# Editing an antibody against a PRC-barrel protein

The target was a PRC-barrel domain-containing protein from Eubacteriales, possibly a single domain of it. The site comprised a helical stretch, neighbouring strands and two loops. All structures and binding effects described here came from a prediction model, not from laboratory tests.

Target sequence: MNAKDIINKPLYALKGSIKIGEVKSLLVDFAQHRVNFLLIERTGTIPEGDFEVNILRFEDLAGKGDYALMITNQTQLRKITNRELFEMLFSDSISIIGLDLYAANLRIGQLVDFSSDPEKGAIWNVTTLANGTAVSIHVSKDLSYEDGRVYVDPATRLT

Starting antibody Fv, numbered sequentially along each chain: VH: QVQLQQSGPELVKPGVSVKISCKASGYTFTSYVMYWVKQRPGQGLEWIGWIVIANGKTKYNEKFKGKATLTADTSSSTASMQLSSLTSEDSAVYFCARLEDTYLLYWGQGTSVTVSS VL: DIVLTQSPASLAVSLGQRATISCRASESVEYLTLVLFNWYQQKPGQPPKLLIYRASNLQSGIPARFSGSGSRTDFTLTINPVEADDVATYYCQQNKHPPLTFGSGTKLEIK

Here is the predicted structure of the unmutated complex.
């Protein structure tokens, strides 16, 4: 599955087929090289207060359809604060779309997509945009993160 | 009432070290990150680094690695910065500031360090 | 490093007029829903004072004549109308990517 096909996909609770919101981003765990969380922007009747973004565990998805994602119960979502979003820049669970990709000190381009295993979330490829050209790079355990930048081993080869 | 009280001015000779303290009050010290900022006379602001008070984890601006060391003492609610091997380039006012969520609202009053031969 | 290019370096404005300060980042300072960009005021002998957080949010206790706007890389601080108490140096700041950086400052004066 590709991140670009999941981002903005609607999320429903199985009970009542109620639209909860839409996928804002996918978080990548660099220790396990997989998607571990989804960030959900709540839509429709948003409770008063600070509930603009919620976090959902990847493993809590009950269904991954062509047009929607499903969870069993909306209580599986948790509100995430601006401070927690900011702290993610310095954690092992990072939103990588929009970040720059480097090989050592060489900037390759901006990350615009990645592909992953639909069941376990393991990262297979990342897609960069540089000088108007999109390039897909096969990555497995050689993808890393430091200080707002994503790194690939300089010896990594394209597919 | 949140307050950050910094130690007094330092006049020192080149080559020595100095330790600047920032005593926090009016809040739970261990719940926040402390930033340190340098300002040379008549010049702008430079980020030195931060310290996560709860666990002592630090991040430094590469320019200040080896120059600055950030520590915290939770028993006295005091964050400290040690500046080593001082030169005239280290003459500045140094601020501590508490990170709220994404911005710095509460600042210490500043500590002037003057390095003279 | 994210470089913040602040302009003008100094600005002289008549009382009651509008002052506009620009800041451009060398790359986007946005992360998810956050705009990691702030404005500070500093008077001589004082620490910086927060004016605007996350580009456009007015800090409690700051007069409504201060406003911030912009997104991604281009940001503006507006003071309208300018009052005598506004004589200070103004700094933009990004907090997205270490090293965390400030603009070079804009000195505001009354002419």

Each trial edited the best design so far, called the template, and was compared with it.

## Trial 1: heavy-chain Asp101Phe, light-chain Asn95Ser

Heavy-chain Asp101Phe with light-chain Asn95Ser was predicted to weaken binding. Asp101, in CDR-H3, had only grazed target Asn82, and Asn95, in CDR-L3, had no consistent partner. The variant could not be placed reliably, leaving the cause unclear.

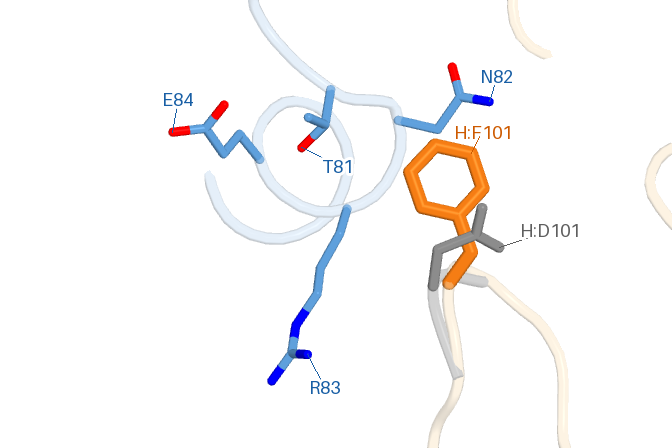
Heavy-chain Asp101Phe is overlaid on the earlier pose near target Asn82 and Arg83, with the old side chain gray, the new orange and target residues blue. Dashes in these pictures mark polar contacts in a single prediction; the text goes by what most predictions agree on, which may be fewer bonds.

## Trial 2: light-chain Thr33Leu

Light-chain Thr33Leu left predicted binding essentially unchanged. The CDR-L1 threonine had brushed target Lys24 and Val53, whereas leucine rested against Lys24 and Glu41, charged neighbours that may offer a hydrocarbon little. The template stayed.

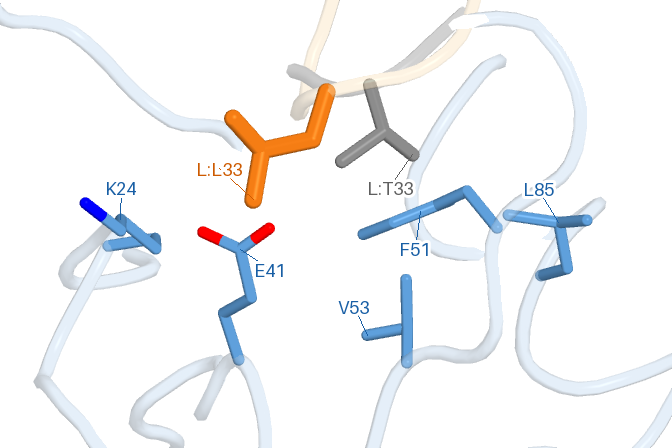
Light-chain Thr33Leu is shown with target Lys24, Glu41, Phe51 and Val53.

## Trial 3: light-chain Pro98Leu

Light-chain Pro98Leu was predicted to strengthen binding and entered the template. Proline had lain against target Phe90; leucine kept that contact and reached Asp147. Heavy-chain Tyr32 also met target Arg83, and light-chain Leu32 met target Leu85. The longer nonpolar side chain probably seated CDR-L3 better against the helix.

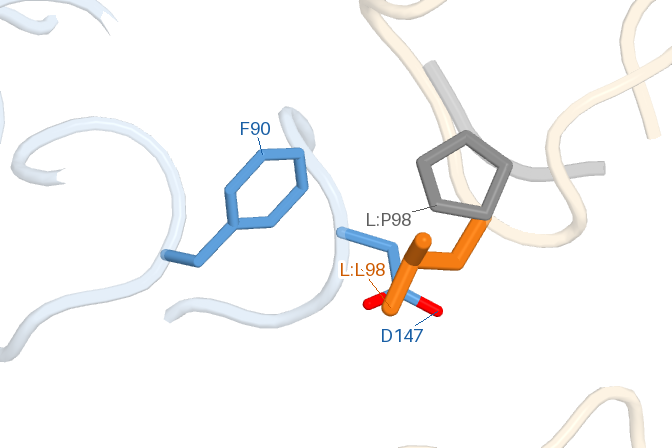
Light-chain Pro98Leu is shown with target Phe90 and Asp147.

## Trial 4: heavy-chain Val33Ser, light-chain His97Phe

Together, heavy-chain Val33Ser and light-chain His97Phe were predicted to strengthen binding greatly, and both were kept. In CDR-H1, valine had skimmed target Arg83 and Glu87, and serine skimmed only Glu87. In CDR-L3, phenylalanine gave up histidine's hydrogen bond to the target Asp147 backbone but stayed against Gly148 and Arg149. These contacts did not explain the gain or show which edit supplied it.

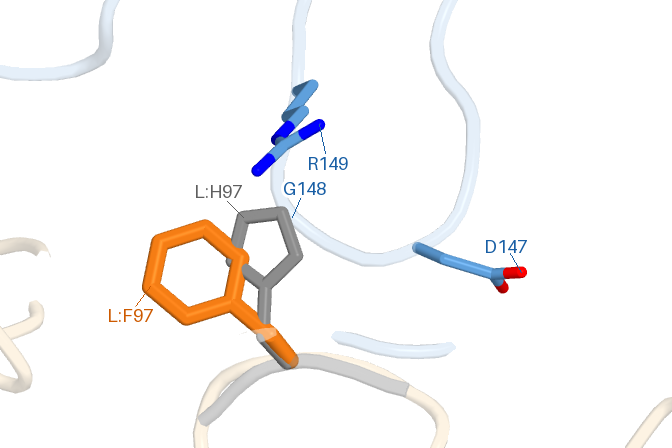
Light-chain His97Phe is shown with target Asp147, Gly148 and Arg149.

## Trial 5: light-chain Thr33Leu

On the updated template, light-chain Thr33Leu was predicted to weaken binding. Threonine had lightly touched target Lys24 and Leu85, while leucine pressed against Lys24, Glu41, Phe51 and Val53. As in trial 2, extra contact brought no benefit, perhaps because leucine shielded charged groups from water. Threonine remained.

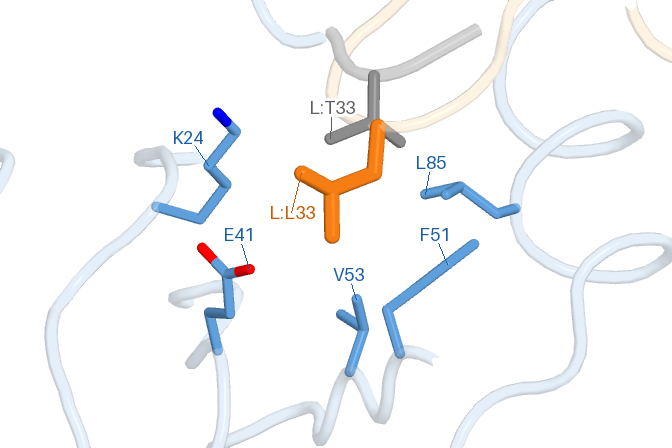
Light-chain Thr33Leu is shown among target Lys24, Glu41, Phe51, Val53 and Leu85.

## Trial 6: heavy-chain Ser33His, light-chain Pro99Lys

Heavy-chain Ser33His plus light-chain Pro99Lys was predicted to strengthen binding, and this variant became the template. Where serine had hardly reached target Glu87, histidine hydrogen-bonded to it and leaned on Phe90, a natural fit for a polar ring. Lysine lay against acidic target Asp147, where proline had lacked a partner. Heavy-chain Val52, Lys57 and Leu99 also engaged target Phe90, although light-chain Glu27 lost its salt bridge to target Arg149. Either edit could have been responsible.

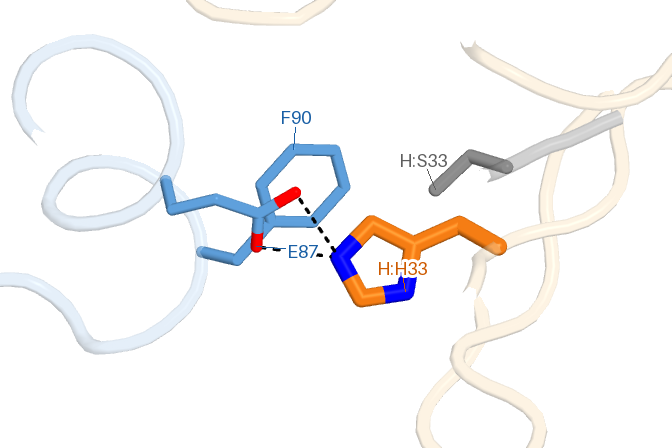
Heavy-chain Ser33His is shown with target Glu87 and Phe90.

## Trial 7: heavy-chain Leu99Tyr, heavy-chain Asp101Asn

Heavy-chain Leu99Tyr and Asp101Asn were jointly predicted to weaken binding sharply, so neither was kept. Leucine had spanned target Phe86 and Phe90, but tyrosine held only Phe90. Asparagine turned aspartate's faint contacts into a hydrogen bond with target Asn82 and packing against Arg83. Meanwhile, CDR-L1 lost contact with target Phe51 and loosened around Leu85 and Ser95, suggesting that the changes in CDR-H3 disturbed the wider fit.

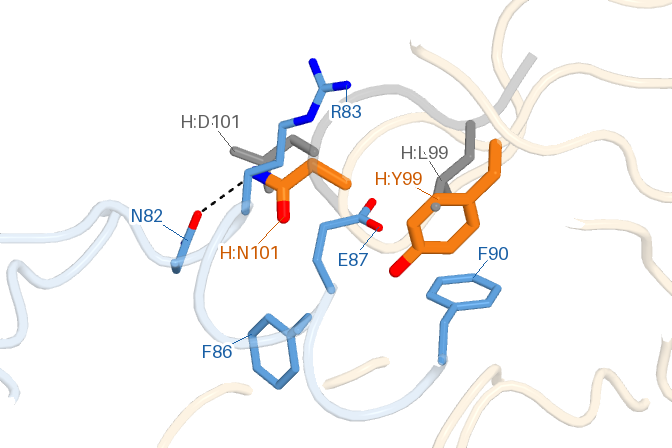
Heavy-chain Leu99Tyr and Asp101Asn are shown with target Asn82, Arg83, Phe86 and Phe90.

## Trial 8: heavy-chain Asp101Gln

Alone, heavy-chain Asp101Gln was predicted to weaken binding severely and was discarded. Aspartate had sat loosely by target Asn82, Arg83 and Phe86. Glutamine hydrogen-bonded to the backbone of target Glu52, Val53 and Ile80, but with the antibody docked differently. Every replacement tried here removed a negative charge near Arg83, which may have helped orient the antibody.

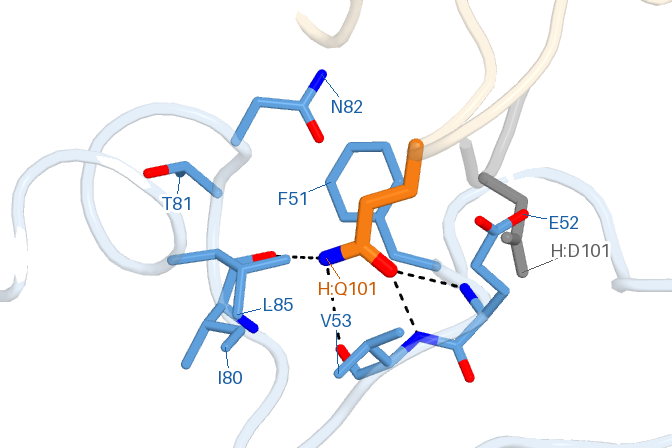
Heavy-chain Asp101Gln is shown near target Glu52, Val53 and Ile80, with the old binder overlaid on the new pose.

## Trial 9: light-chain Leu36Pro, light-chain Lys99Arg

Light-chain Leu36Pro with Lys99Arg made no appreciable difference to predicted binding, and the template stood. Proline retained little of leucine's contact with target Phe86, while arginine added a salt bridge to lysine's contact with target Asp147. A loss and a gain may have cancelled, or neither mattered much.

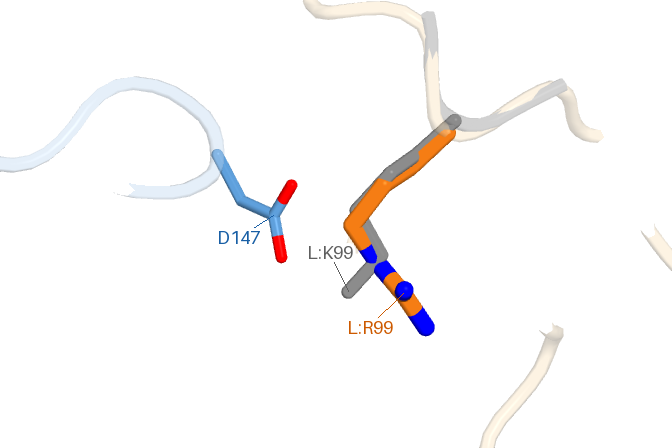
Light-chain Lys99Arg is shown with target Asp147.

## Trial 10: light-chain Leu98Trp, light-chain Lys99Tyr

Light-chain Leu98Trp and Lys99Tyr were predicted to weaken binding substantially and were dropped. Leucine had by now nestled among target Phe86, Leu89 and Phe90. Tryptophan, possibly too bulky there, lay instead along Tyr145, Glu146 and Asp147, hydrogen-bonding to the last. Tyrosine still touched target Asp147 but lacked lysine's complementary charge, and heavy-chain Lys59 lost its salt bridge to that aspartate.

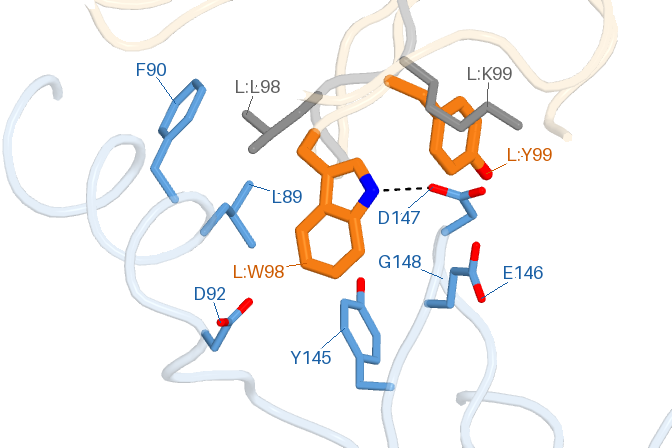
Light-chain Leu98Trp and Lys99Tyr are shown with target Leu89, Phe90, Tyr145 and Asp147.

## Trial 11: heavy-chain Ser31Phe, light-chain Tyr31His

Combining heavy-chain Ser31Phe with light-chain Tyr31His was predicted to weaken binding markedly, leaving the template in place. Serine's backbone hydrogen bond to target Arg83 gave way to a glancing contact. Tyrosine had lain against target Leu89 and Ser95 and hydrogen-bonded to the Ser95 backbone; the shorter histidine kept only Leu89. Either loss could have mattered.

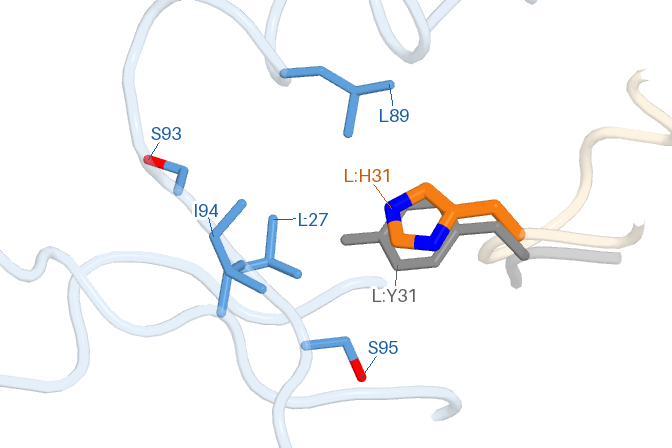
Light-chain Tyr31His is shown with target Leu89, Ile94 and Ser95.

## Trial 12: heavy-chain Tyr32Lys, light-chain Tyr31Gln

Heavy-chain Tyr32Lys with light-chain Tyr31Gln was predicted to weaken binding and was set aside. The heavy-chain tyrosine had rested on target Arg83, whereas lysine, perhaps repelled by the like charge, found no lasting partner. Glutamine, like histidine, touched target Leu89 but missed Ser95.

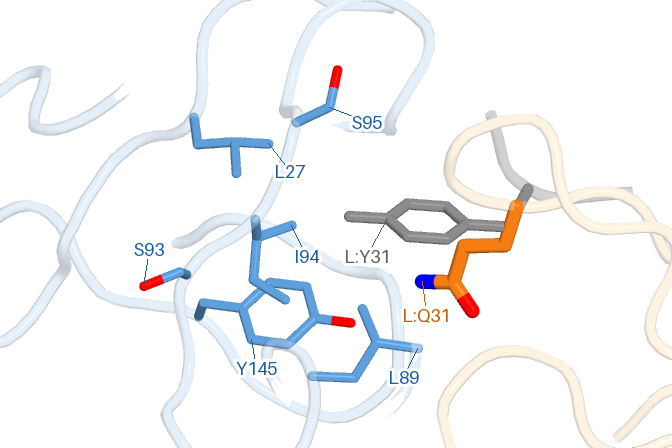
Light-chain Tyr31Gln is shown with target Leu89, Ser95 and Tyr145.

## Trial 13: light-chain Tyr31Phe, light-chain Leu98Glu

Light-chain Tyr31Phe and Leu98Glu were predicted to weaken binding heavily and were not retained. Phenylalanine contacted target Leu89 and Ile94 but lost the Ser95 hydrogen bond. Glutamate kept target Leu89 while losing Phe86 and Phe90, plausibly because a charge suited that oily surface poorly.

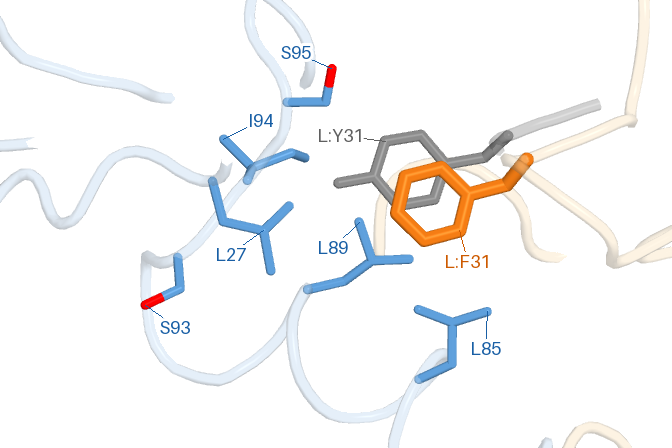
Light-chain Tyr31Phe is shown with target Leu89, Ile94 and Ser95.

## Trial 14: light-chain Tyr31Phe

By itself, light-chain Tyr31Phe was also predicted to weaken binding greatly, so tyrosine stayed. The ring again met target Leu89 and Ile94 without bonding to Ser95. Since only a hydroxyl was removed, that hydrogen bond was probably important, consistent with its absence from every replacement tried here. Glutamate therefore could not be assigned the blame for trial 13.

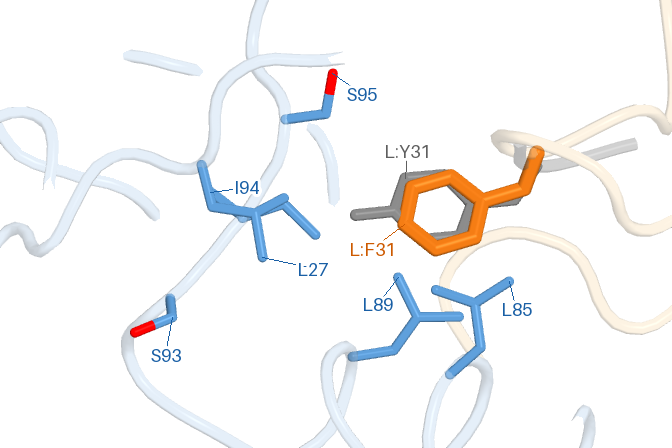
Light-chain Tyr31Phe is shown among target Leu27, Leu85, Leu89 and Ser95.

## The resulting design

The best design came from trial 6, carrying heavy-chain Val33His and light-chain His97Phe, Pro98Leu and Pro99Lys. It was predicted to bind far more strongly than the starting antibody, with a confidently modelled interface.

Final sequences: VH: QVQLQQSGPELVKPGVSVKISCKASGYTFTSYHMYWVKQRPGQGLEWIGWIVIANGKTKYNEKFKGKATLTADTSSSTASMQLSSLTSEDSAVYFCARLEDTYLLYWGQGTSVTVSS VL: DIVLTQSPASLAVSLGQRATISCRASESVEYLTLVLFNWYQQKPGQPPKLLIYRASNLQSGIPARFSGSGSRTDFTLTINPVEADDVATYYCQQNKFLKLTFGSGTKLEIK

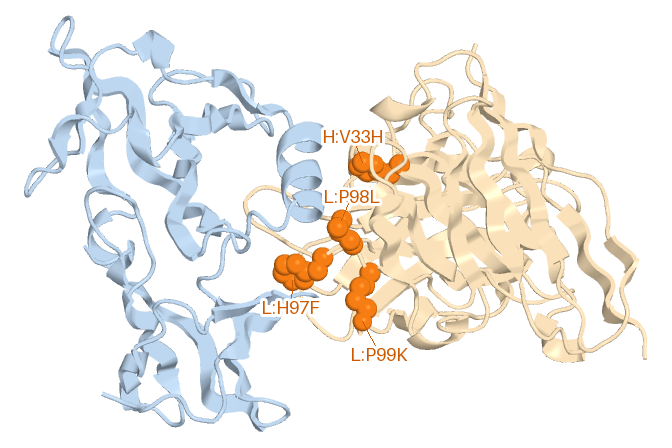
The final complex shows the target in pale blue, the binder in pale orange and side chains differing from the start as orange spheres.

## What this target wants

The predictions favored nonpolar cover for target Phe86, Leu89 and Phe90, supplied by leucines at light-chain 98 and heavy-chain 99, with heavy-chain Trp50 and Val52 against Phe90. Around that core, the clearest preference was for light-chain Tyr31, hydrogen-bonded to the target Ser95 backbone. The favored design also placed heavy-chain His33 at target Glu87, heavy-chain Ser31 and Tyr32 at target Arg83, light-chain Phe97 at target Gly148, and positive charges at heavy-chain 59 and light-chain 99 beside target Asp147, though these were not tested singly.

The predictions argued against replacing light-chain Tyr31 or heavy-chain Asp101, and against leucine at light-chain 33. Paired edits also cautioned against large aromatics at heavy-chain 99 or light-chain 98, and against an acid at the latter. Added contacts alone were a poor guide to predicted binding, especially when existing ones were displaced.